The starting design was a nanobody that sat against the strands of its target, large ribosomal subunit protein bL21, making most of its contacts through CDR3. The structures and binding effects described here came from prediction, so they are plausible estimates and not measurements.

Target sequence: MYAVVVDGAKQLRVAEGDAVRIDQLGLKPGEKVTFDKVLLIGEGEQVKVGTPTVKGAKVEGEVVREIKDDKTYAFTYRRRKASSKGIRGHRQRHTVVKITTVKA

Starting nanobody: EVQLVESGGGLVQPGGSLRLSCAASGRTYNIFLMAWYRQAPGKGRELVAGILRGGGTYYADSVKGRFTISRDNAKNTLYLQMNSLRPEDTAVYYCAAFQFLPFPGYPNAGEVHIYWGQGTLVTVSS

Predicted structure:
Amino acid sequence: MYAVVVDGAKQLRVAEGDAVRIDQLGLKPGEKVTFDKVLLIGEGEQVKVGTPTVKGAKVEGEVVREIKDDKTYAFTYRRRKASSKGIRGHRQRHTVVKITTVKA
Amino acid sequence: EVQLVESGGGLVQPGGSLRLSCAASGRTYNIFLMAWYRQAPGKGRELVAGILRGGGTYYADSVKGRFTISRDNAKNTLYLQMNSLRPEDTAVYYCAAFQFLPFPGYPNAGEVHIYWGQGTLVTVSS
Repeated sequence: MYAVVVDGAKQLRVAEGDAVRIDQLGLKPGEKVTFDKVLLIGEGEQVKVGTPTVKGAKVEGEVVREIKDDKTYAFTYRRRKASSKGIRGHRQRHTVVKITTVKA
Repeated sequence: EVQLVESGGGLVQPGGSLRLSCAASGRTYNIFLMAWYRQAPGKGRELVAGILRGGGTYYADSVKGRFTISRDNAKNTLYLQMNSLRPEDTAVYYCAAFQFLPFPGYPNAGEVHIYWGQGTLVTVSS
């Protein structure tokens, strides 16, 4: 069973036991995260699509840790050409959340 | 980018039939769900029908038994066969595609991008 949920301006596809990256920072390991807006639920050949959300659906997770996003820029150093325009120093931070519950 | 182009709308009498098509082009990898939505004048957009890549379908109660969704995965084309049309089916019909973009290292979790077509008008009237 998977769900598509809203997280800020993004939509995420998640399943129980998976890890996702969210933009919210300052959360402590072990904190509960709830995704209130569930756009659809899928399982095998079955799908339930909300307009706008699926009523009664619940998606919850637990904070694992905060990480910095940086490895994708490392491979471009040898290329340096167009991608070295001075804006490449910024590292995005994300919170890793383990999905603990996906209920229809 | 995914581009969606609907066709097949028009004017039809109550009880008539139409077949809508939606051609998907561009970067169409990992589209796991395609759907038809509709929007009547002065109303919000509502789901009509959806179909998974594996063939599983979903229908709004208002269209069950009258509408049939199908897809040709090889051509990335979505269809909606609309039978026994009623005046309340009058709306602009939109094709939607849901694309899965997995996170690095997490093949079962990721972002979803939702693409929309321009819409095709269906008018059911005497």

Residues are numbered sequentially along each chain, not by an antibody scheme. In CDR3, Gly110 and Val112 formed backbone-to-backbone hydrogen bonds with target Arg13 and Gln11, and Glu111 made a salt bridge with target Lys10. From the same loop, Phe98, Phe100, Phe103 and Tyr106 rested on target Leu40, Arg13, Val20 and Ala19, respectively. Phe32 of CDR1 lay against target Tyr2 and Arg13, while CDR2 and framework Leu47 met the target stretch from Glu45 to Val49. This design was the first reference, the running best on which swaps were made and against which they were judged.

## Trial 1: Thr57, Phe100 and Asn108

Alanine in place of Thr57, glutamine in place of Phe100 and tryptophan in place of Asn108 gave a poorer predicted binder. The tryptophan reached target Ala19, Arg21, Ile67 and Val96, where the asparagine had only grazed Arg13 and Asp18, and Gln100 hydrogen-bonded to target Arg13. However, binder Phe103 left target Val20, and position 57 lost its faint touch on target Glu45. The added contacts did not make a better design, and no single swap could be blamed.

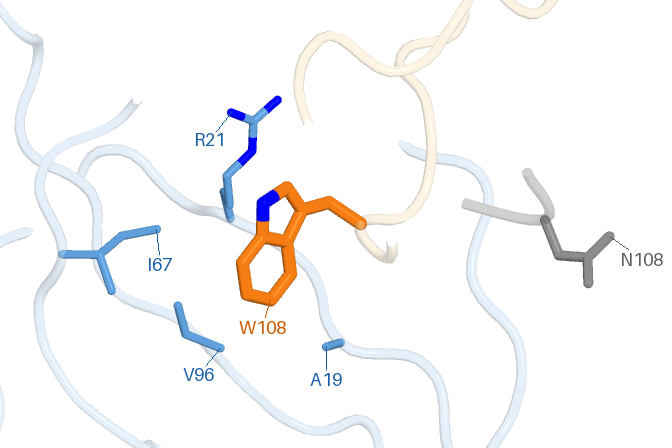
Tryptophan in place of Asn108 near target Ala19, Arg21, Ile67 and Val96, with the old binder laid onto the new pose, the old side chain gray, the new one orange and target residues blue. These views use one predicted model apiece and draw its polar contacts as dashes; the text goes by what most predictions agree on, which may be fewer bonds.

## Trial 2: Phe100

Glutamine in place of Phe100, on its own, reduced predicted binding. The phenyl ring had lain against target Arg13, which the glutamine scarcely reached, and binder Gly56 lost its hydrogen bond to target Glu45. Although arginine is charged, its methylene chain and flat guanidinium face pack well against nonpolar groups, which may be why a polar amide served less well.

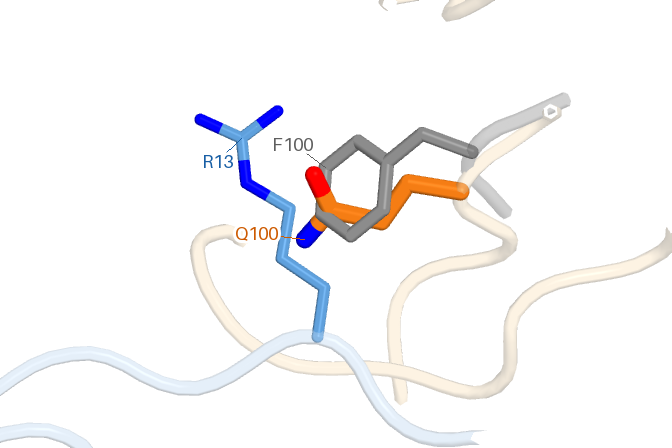
Glutamine in place of Phe100, beside target Arg13.

## Trial 3: Asn108

With arginine in place of Asn108, predicted binding was essentially unchanged. The longer side chain turned a glancing contact with target Asp18 into packing and a salt bridge. Surface ion pairs often gain little over what both charges already receive from water, which could account for this. The starting design remained the reference.

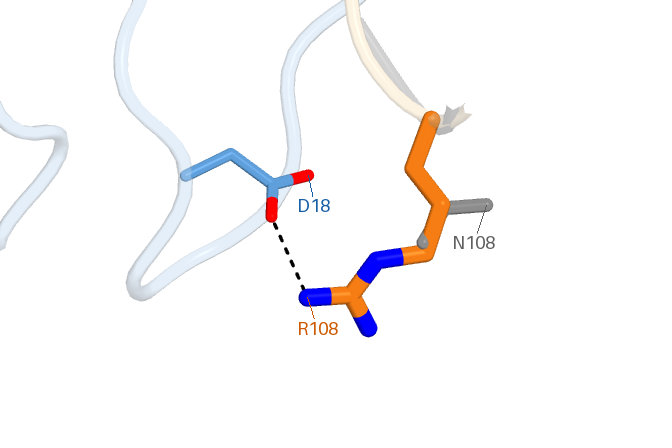
Arginine in place of Asn108, beside target Asp18.

## Trial 4: Phe32, Tyr106 and Glu111

Valine in place of Phe32, methionine in place of Tyr106 and glutamine in place of Glu111 made predicted affinity far lower. The swaps removed one ring from target Tyr2 and Arg13, another from target Ala19, and the charge that had paired with target Lys10. The nanobody could no longer be placed reliably, so there were no trustworthy new contacts to show which loss mattered.

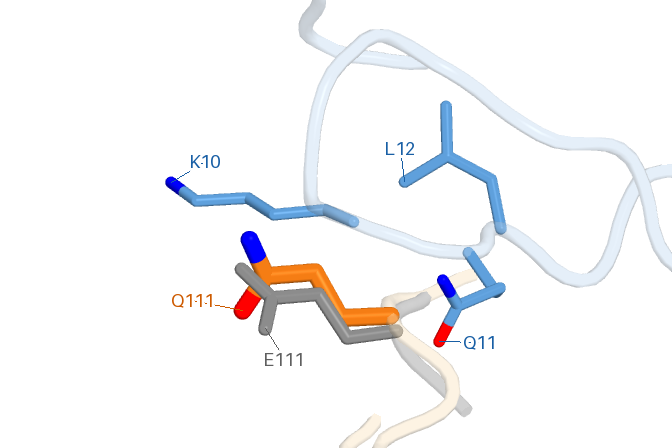
Glutamine in place of Glu111, with target Lys10, Gln11 and Leu12.

## Trial 5: Leu33

Phenylalanine in place of Leu33 improved predicted binding. The leucine, in CDR1, had only brushed target Leu40, whereas the ring settled on both Leu40 and Val49. Its neighbours adjusted: binder Phe32 gained target Val4, binder Tyr58 shifted from target Val47 and Lys48 to Val49, and binder Phe98 lost target Leu40. The larger nonpolar side chain probably covered this hydrophobic patch more fully. This design became the reference.

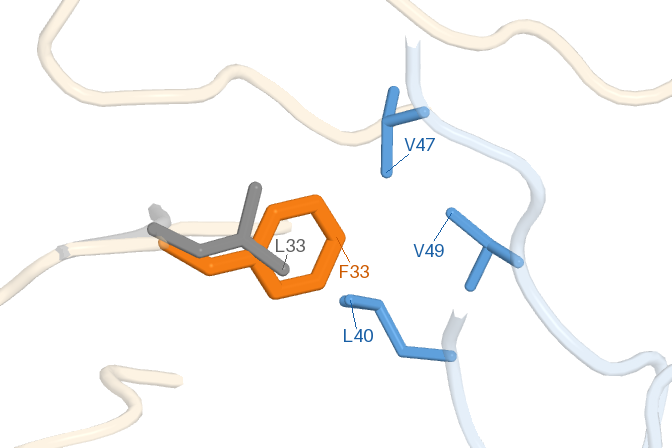
Phenylalanine in place of Leu33, with target Leu40, Val47 and Val49.

## Trial 6: Phe32, Tyr106 and Glu111

Leucine in place of Phe32, phenylalanine in place of Tyr106 and alanine in place of Glu111 were together predicted to destabilize the complex. Phe106 kept the contact with target Ala19. Leu32, however, only skimmed target Tyr2 and Arg13 and missed Val4, while Ala111 could not pair with target Lys10. The changes at binder positions 32 and 111 were thus the likelier causes, though neither was isolated.

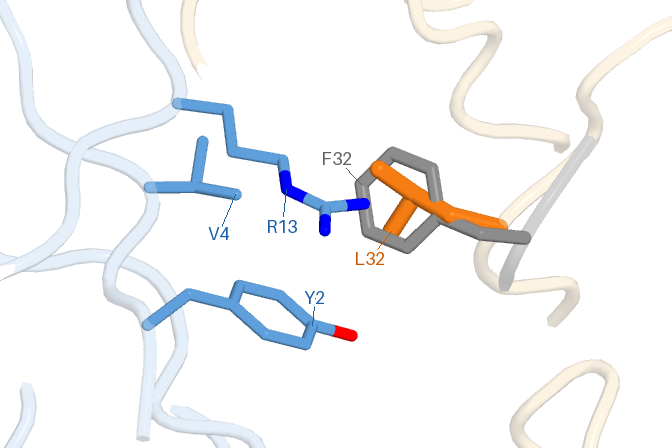
Leucine in place of Phe32, with target Tyr2, Val4 and Arg13.

## Trial 7: Phe100

Glutamine in place of Phe100, now in the design carrying Phe33, produced a much poorer predicted binder. This time the glutamine stayed against target Arg13 and added a hydrogen bond to it. That bond was apparently no substitute for a nonpolar surface, although the contacts did not explain why the loss was so large.

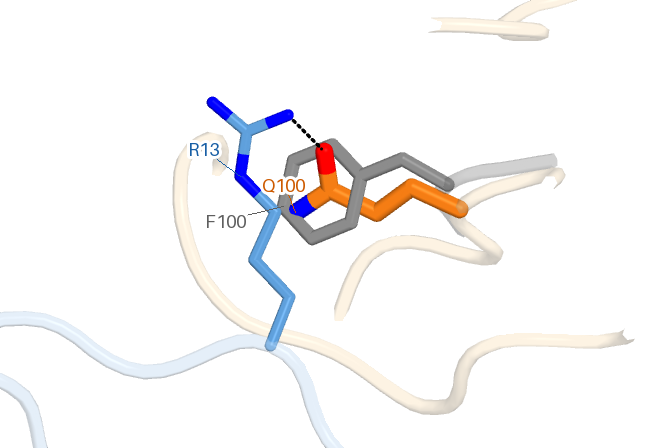
Glutamine in place of Phe100, next to target Arg13.

## Trial 8: Leu52, Gly55 and Tyr58

Valine in place of Leu52, asparagine in place of Gly55 and arginine in place of Tyr58 left predicted affinity about level. Val52 kept target Val47 and added Glu45. Asn55 lost the backbone hydrogen bond that the reference's glycine made to target Glu45, and Arg58 gave up the tyrosine's contact with target Val49. Either these CDR2 contacts counted for little or their changes cancelled. The swaps were not kept.

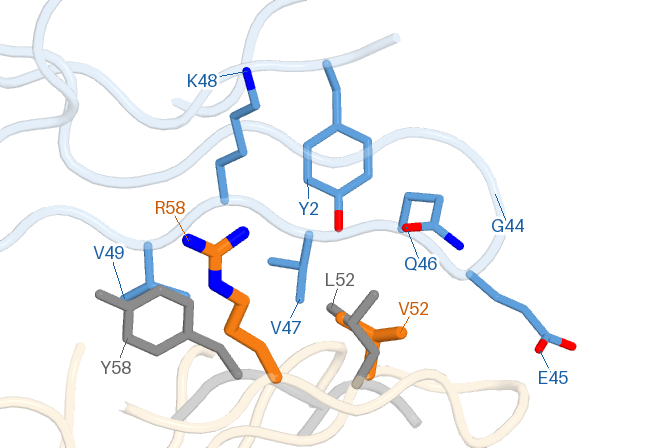
Valine in place of Leu52 and arginine in place of Tyr58, with target Tyr2 and Gly44 through Val49.

## Trial 9: Leu52

Tyrosine in place of Leu52 sharply reduced predicted binding. The leucine had rested on target Val47, but with tyrosine no dependable arrangement of the complex emerged. The long, rigid ring may have been too bulky for the space between CDR2 and the target, an inference that the uncertain structure could not confirm.

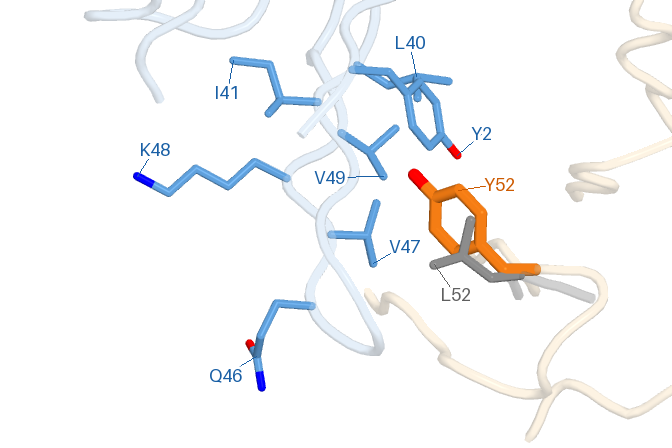
Tyrosine in place of Leu52, with target residues including Tyr2, Leu40, Val47 and Val49.

## Trial 10: Phe98

Tryptophan in place of Phe98 was predicted to stabilize the complex. In the reference, the phenylalanine had no consistent contact with the target. The larger indole reached target Val4, Leu39 and Leu40, though binder Ile114 lost its contact with target Gln11. Like binder Phe33, the tryptophan seemed to fill spare room over the hydrophobic surface around target Leu40. Both were carried forward in the new reference.

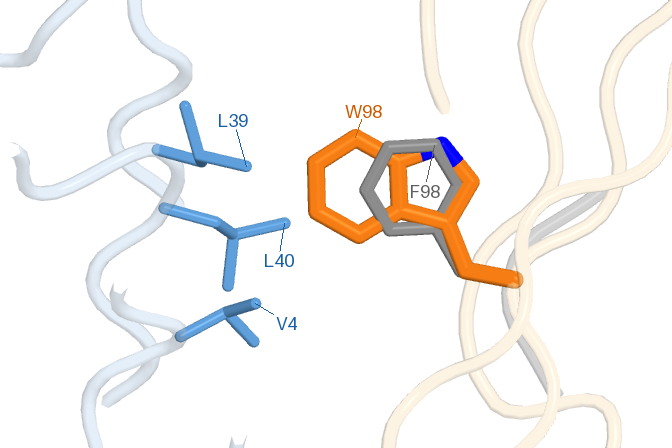
Tryptophan in place of Phe98, with target Val4, Leu39 and Leu40.

## Trial 11: Gly56, Ala109 and Gly110

With glutamine in place of Gly56, glycine in place of Ala109 and serine in place of Gly110, predicted affinity was far lower. Gln56 gained a hydrogen bond to the backbone of target Gly44, and Ser110 preserved the backbone pairing with target Arg13. Binder residues 108 and 109 formed new backbone bonds with target Ala19, while binder Phe103 came off target Val20. Glycine permits backbone angles that other residues resist, so adding and removing glycines may have disturbed the loops. The contacts alone did not account for the drop.

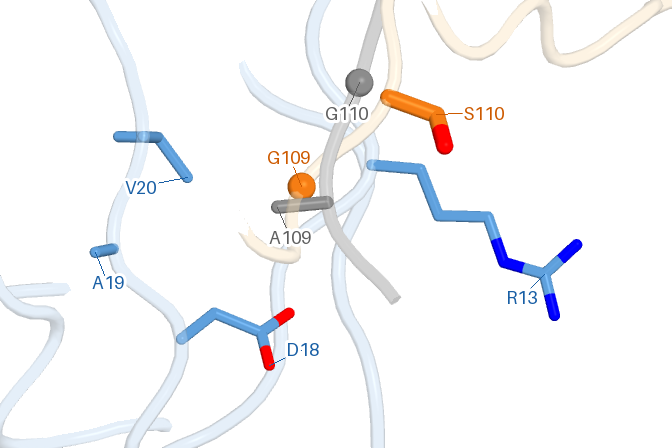
Glycine in place of Ala109 and serine in place of Gly110, with target Arg13, Asp18, Ala19 and Val20.

## Trial 12: Phe103

Arginine in place of Phe103 made no appreciable difference to predicted binding. The ring had touched target Val20 and Arg21. The new side chain kept only Arg21 and brought two positive charges close together. That this was tolerated suggested a peripheral position where water could screen the repulsion. The reference kept its phenylalanine.

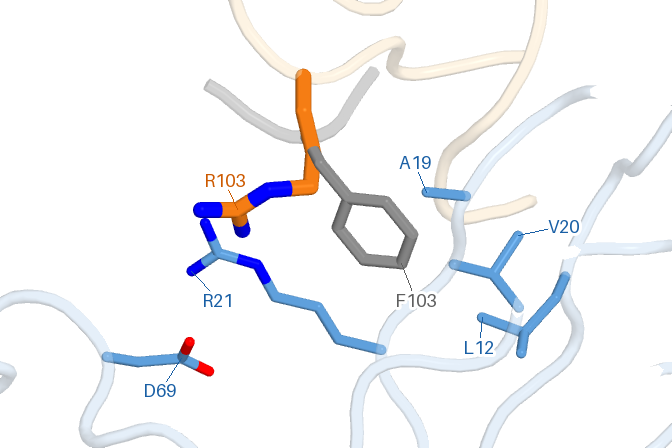
Arginine in place of Phe103, with target Leu12, Ala19, Val20, Arg21 and Asp69.

## Trial 13: Val112

Isoleucine in place of Val112 yielded a poorer predicted binder. It retained the valine's contacts with target Val4, Gln11 and Arg13, including the backbone bond to Gln11, and added target Leu12. No lost contact explained the result. Possibly a residue held so close by its backbone had little room for an extra carbon.

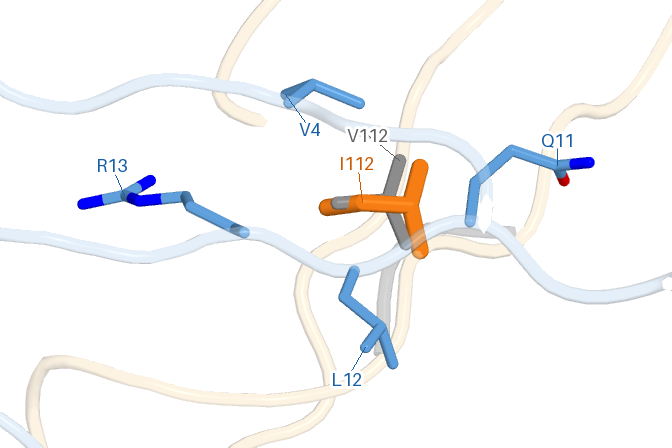
Isoleucine in place of Val112, with target Val4, Gln11, Leu12 and Arg13.

## Trial 14: Tyr58, Phe100 and His113

Serine in place of Tyr58, leucine in place of Phe100 and lysine in place of His113 raised predicted affinity. Leu100 maintained nonpolar packing on target Arg13, Ser58 only grazed target Val47 and Val49, and position 113 still had no lasting contact. Elsewhere, the backbone of binder Asn108 gained a hydrogen bond to target Arg13, and binder Leu52 and Ala109 settled on target Glu45 and Asp18. Binder Phe32 lost target Tyr2, and binder Glu111 lost its salt bridge. The benefit may have come from this resettling, but it could not be assigned to one swap. All three entered the reference.

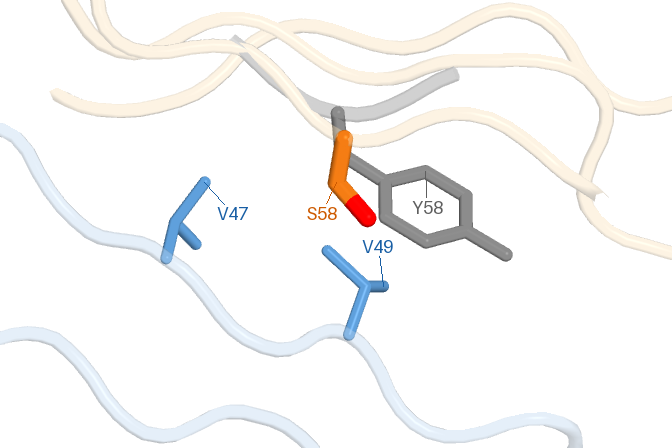
Serine in place of Tyr58, with target Val47 and Val49.

## Trial 15: Gly55

Arginine in place of Gly55 left predicted binding much as it was. A salt bridge to target Glu45 replaced the glycine's backbone hydrogen bond, and binder Leu52 lost its contact with the same glutamate. One way of holding that residue had apparently been traded for another of similar worth, and the swap was not retained.

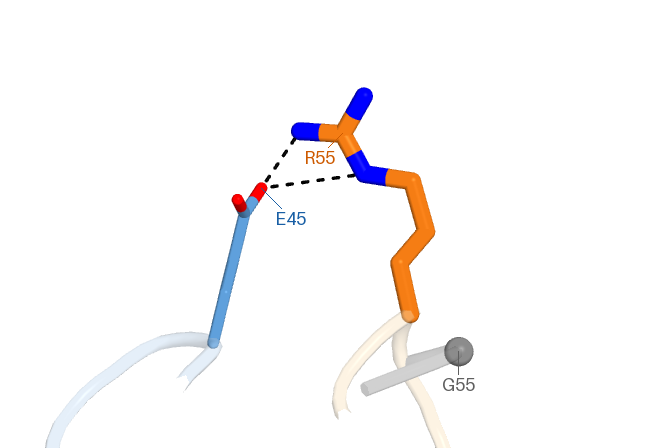
Arginine in place of Gly55, beside target Glu45.

## Trial 16: Phe33

Arginine in place of Phe33 was predicted to destabilize the complex. It still lay against target Leu40 but lost Val49, and binder Leu52 slipped off target Glu45. Putting a charge on this nonpolar patch probably carried a cost in lost hydration. Of leucine, arginine and phenylalanine at binder position 33, only the ring spanned both target Leu40 and Val49.

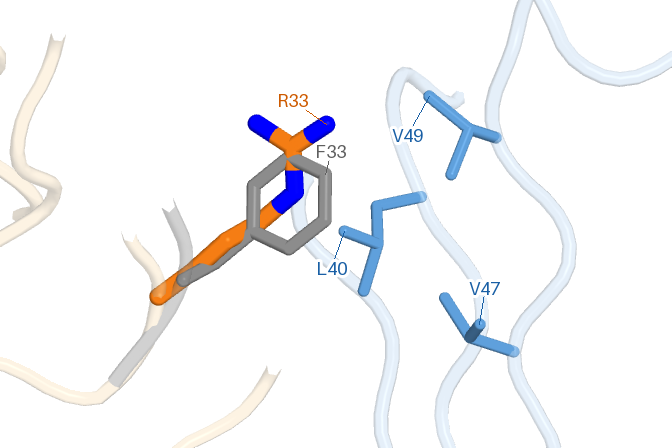
Arginine in place of Phe33, with target Leu40, Val47 and Val49.

## Trial 17: Glu111

Tryptophan in place of Glu111 gave a comparable predicted binder. The glutamate had simply leaned on target Lys10, and the indole extended that contact to target Leu12, Arg21 and His94. This surface was mostly polar, unlike the one under binder Trp98, and covering it presumably returned less. The reference stayed as it was.

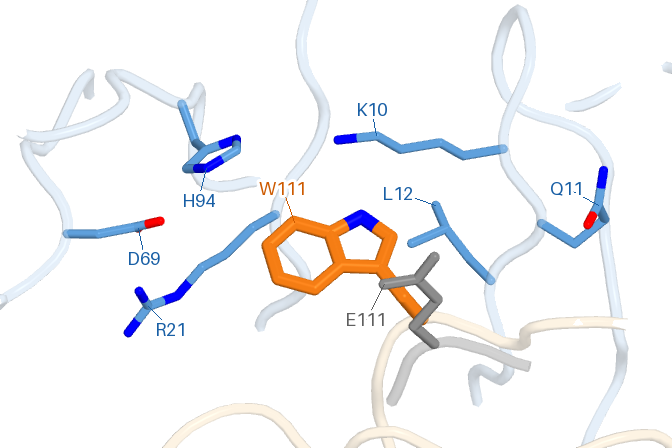
Tryptophan in place of Glu111, with target residues including Lys10, Leu12, Arg21 and His94.

## Trial 18: Ser58, Phe103 and Lys113

With aspartate in place of Ser58, leucine in place of Phe103 and isoleucine in place of Lys113, predicted affinity hardly moved. Asp58 lay closer against target Val47 and Val49 and hydrogen-bonded to the latter's backbone, a gain perhaps offset by setting a charge beside two valines. Leu103 took over the ring's contact with target Val20, and Ile113, like the lysine, found no stable partner. None was adopted.

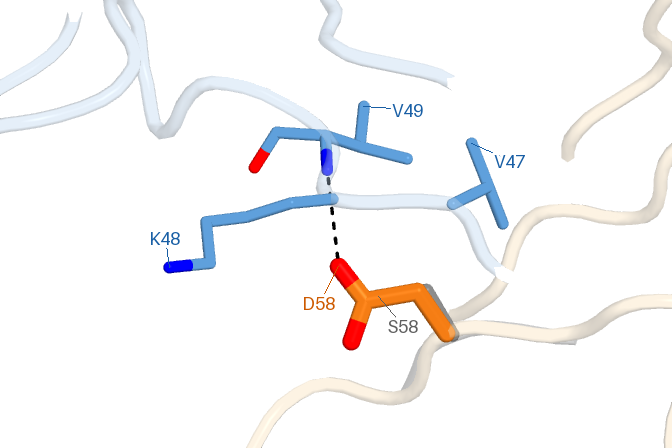
Aspartate in place of Ser58, with target Val47, Lys48 and Val49.

## Trial 19: Leu52

Glutamine in place of Leu52 left predicted binding effectively unchanged, and the leucine stayed. The glutamine kept the contact with target Val47 and formed hydrogen bonds to target Tyr2 and the backbone of Gly44, which may only have repaid the amide's lost bonds to water. Taken with valine and tyrosine, it suggested that size mattered more than polarity here.

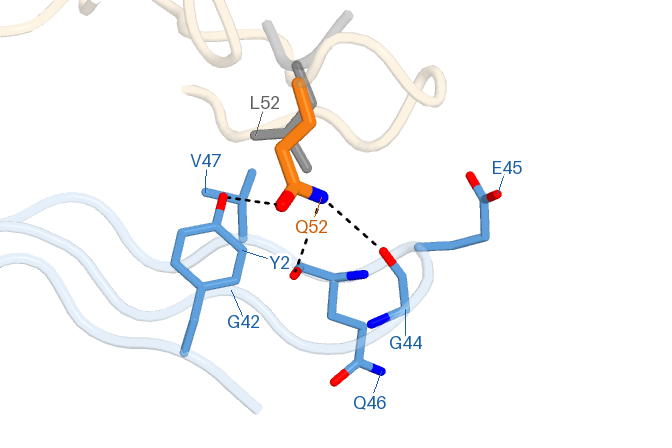
Glutamine in place of Leu52, with target residues including Tyr2, Gly44, Glu45 and Val47.

## The resulting design

The best design was the reference established in trial 14, a far better predicted binder than the start, with a confidently modelled interface. It differed from the start by Phe33, Ser58, Trp98, Leu100 and Lys113.

Final nanobody: EVQLVESGGGLVQPGGSLRLSCAASGRTYNIFFMAWYRQAPGKGRELVAGILRGGGTSYADSVKGRFTISRDNAKNTLYLQMNSLRPEDTAVYYCAAWQLLPFPGYPNAGEVKIYWGQGTLVTVSS

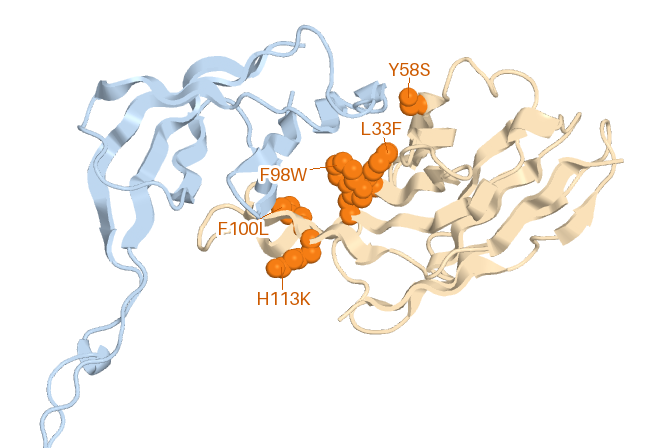
The whole final complex, with the target pale blue, the binder pale orange and the side chains that differ from the start as orange spheres.

The predictions most clearly favored large aromatic side chains over the target's hydrophobic patch of Val4, Leu39, Leu40 and Val49. Binder Phe33 and Trp98 supplied these, and were the only swaps that helped on their own. Beside that patch, the best design paired the backbone of Gly110 and Val112 with target Arg13 and Gln11, and valine was preferred to isoleucine at 112. Target Arg13 was best served by a nonpolar partner, leucine or phenylalanine, at binder position 100. Binder Phe32 also seemed worth keeping, though it was only ever replaced alongside other residues.

The predictions disfavored arginine at binder position 33, glutamine at 100, tyrosine at 52 and the combined reshuffling of glycines at 56, 109 and 110. Binder positions 58, 103 and 113 accepted varied side chains, while new salt bridges from 55 or 108 and a large ring at 111 brought no clear gain. On this target, predicted binding benefited more from covering the nonpolar patch than from adding polar contacts around it.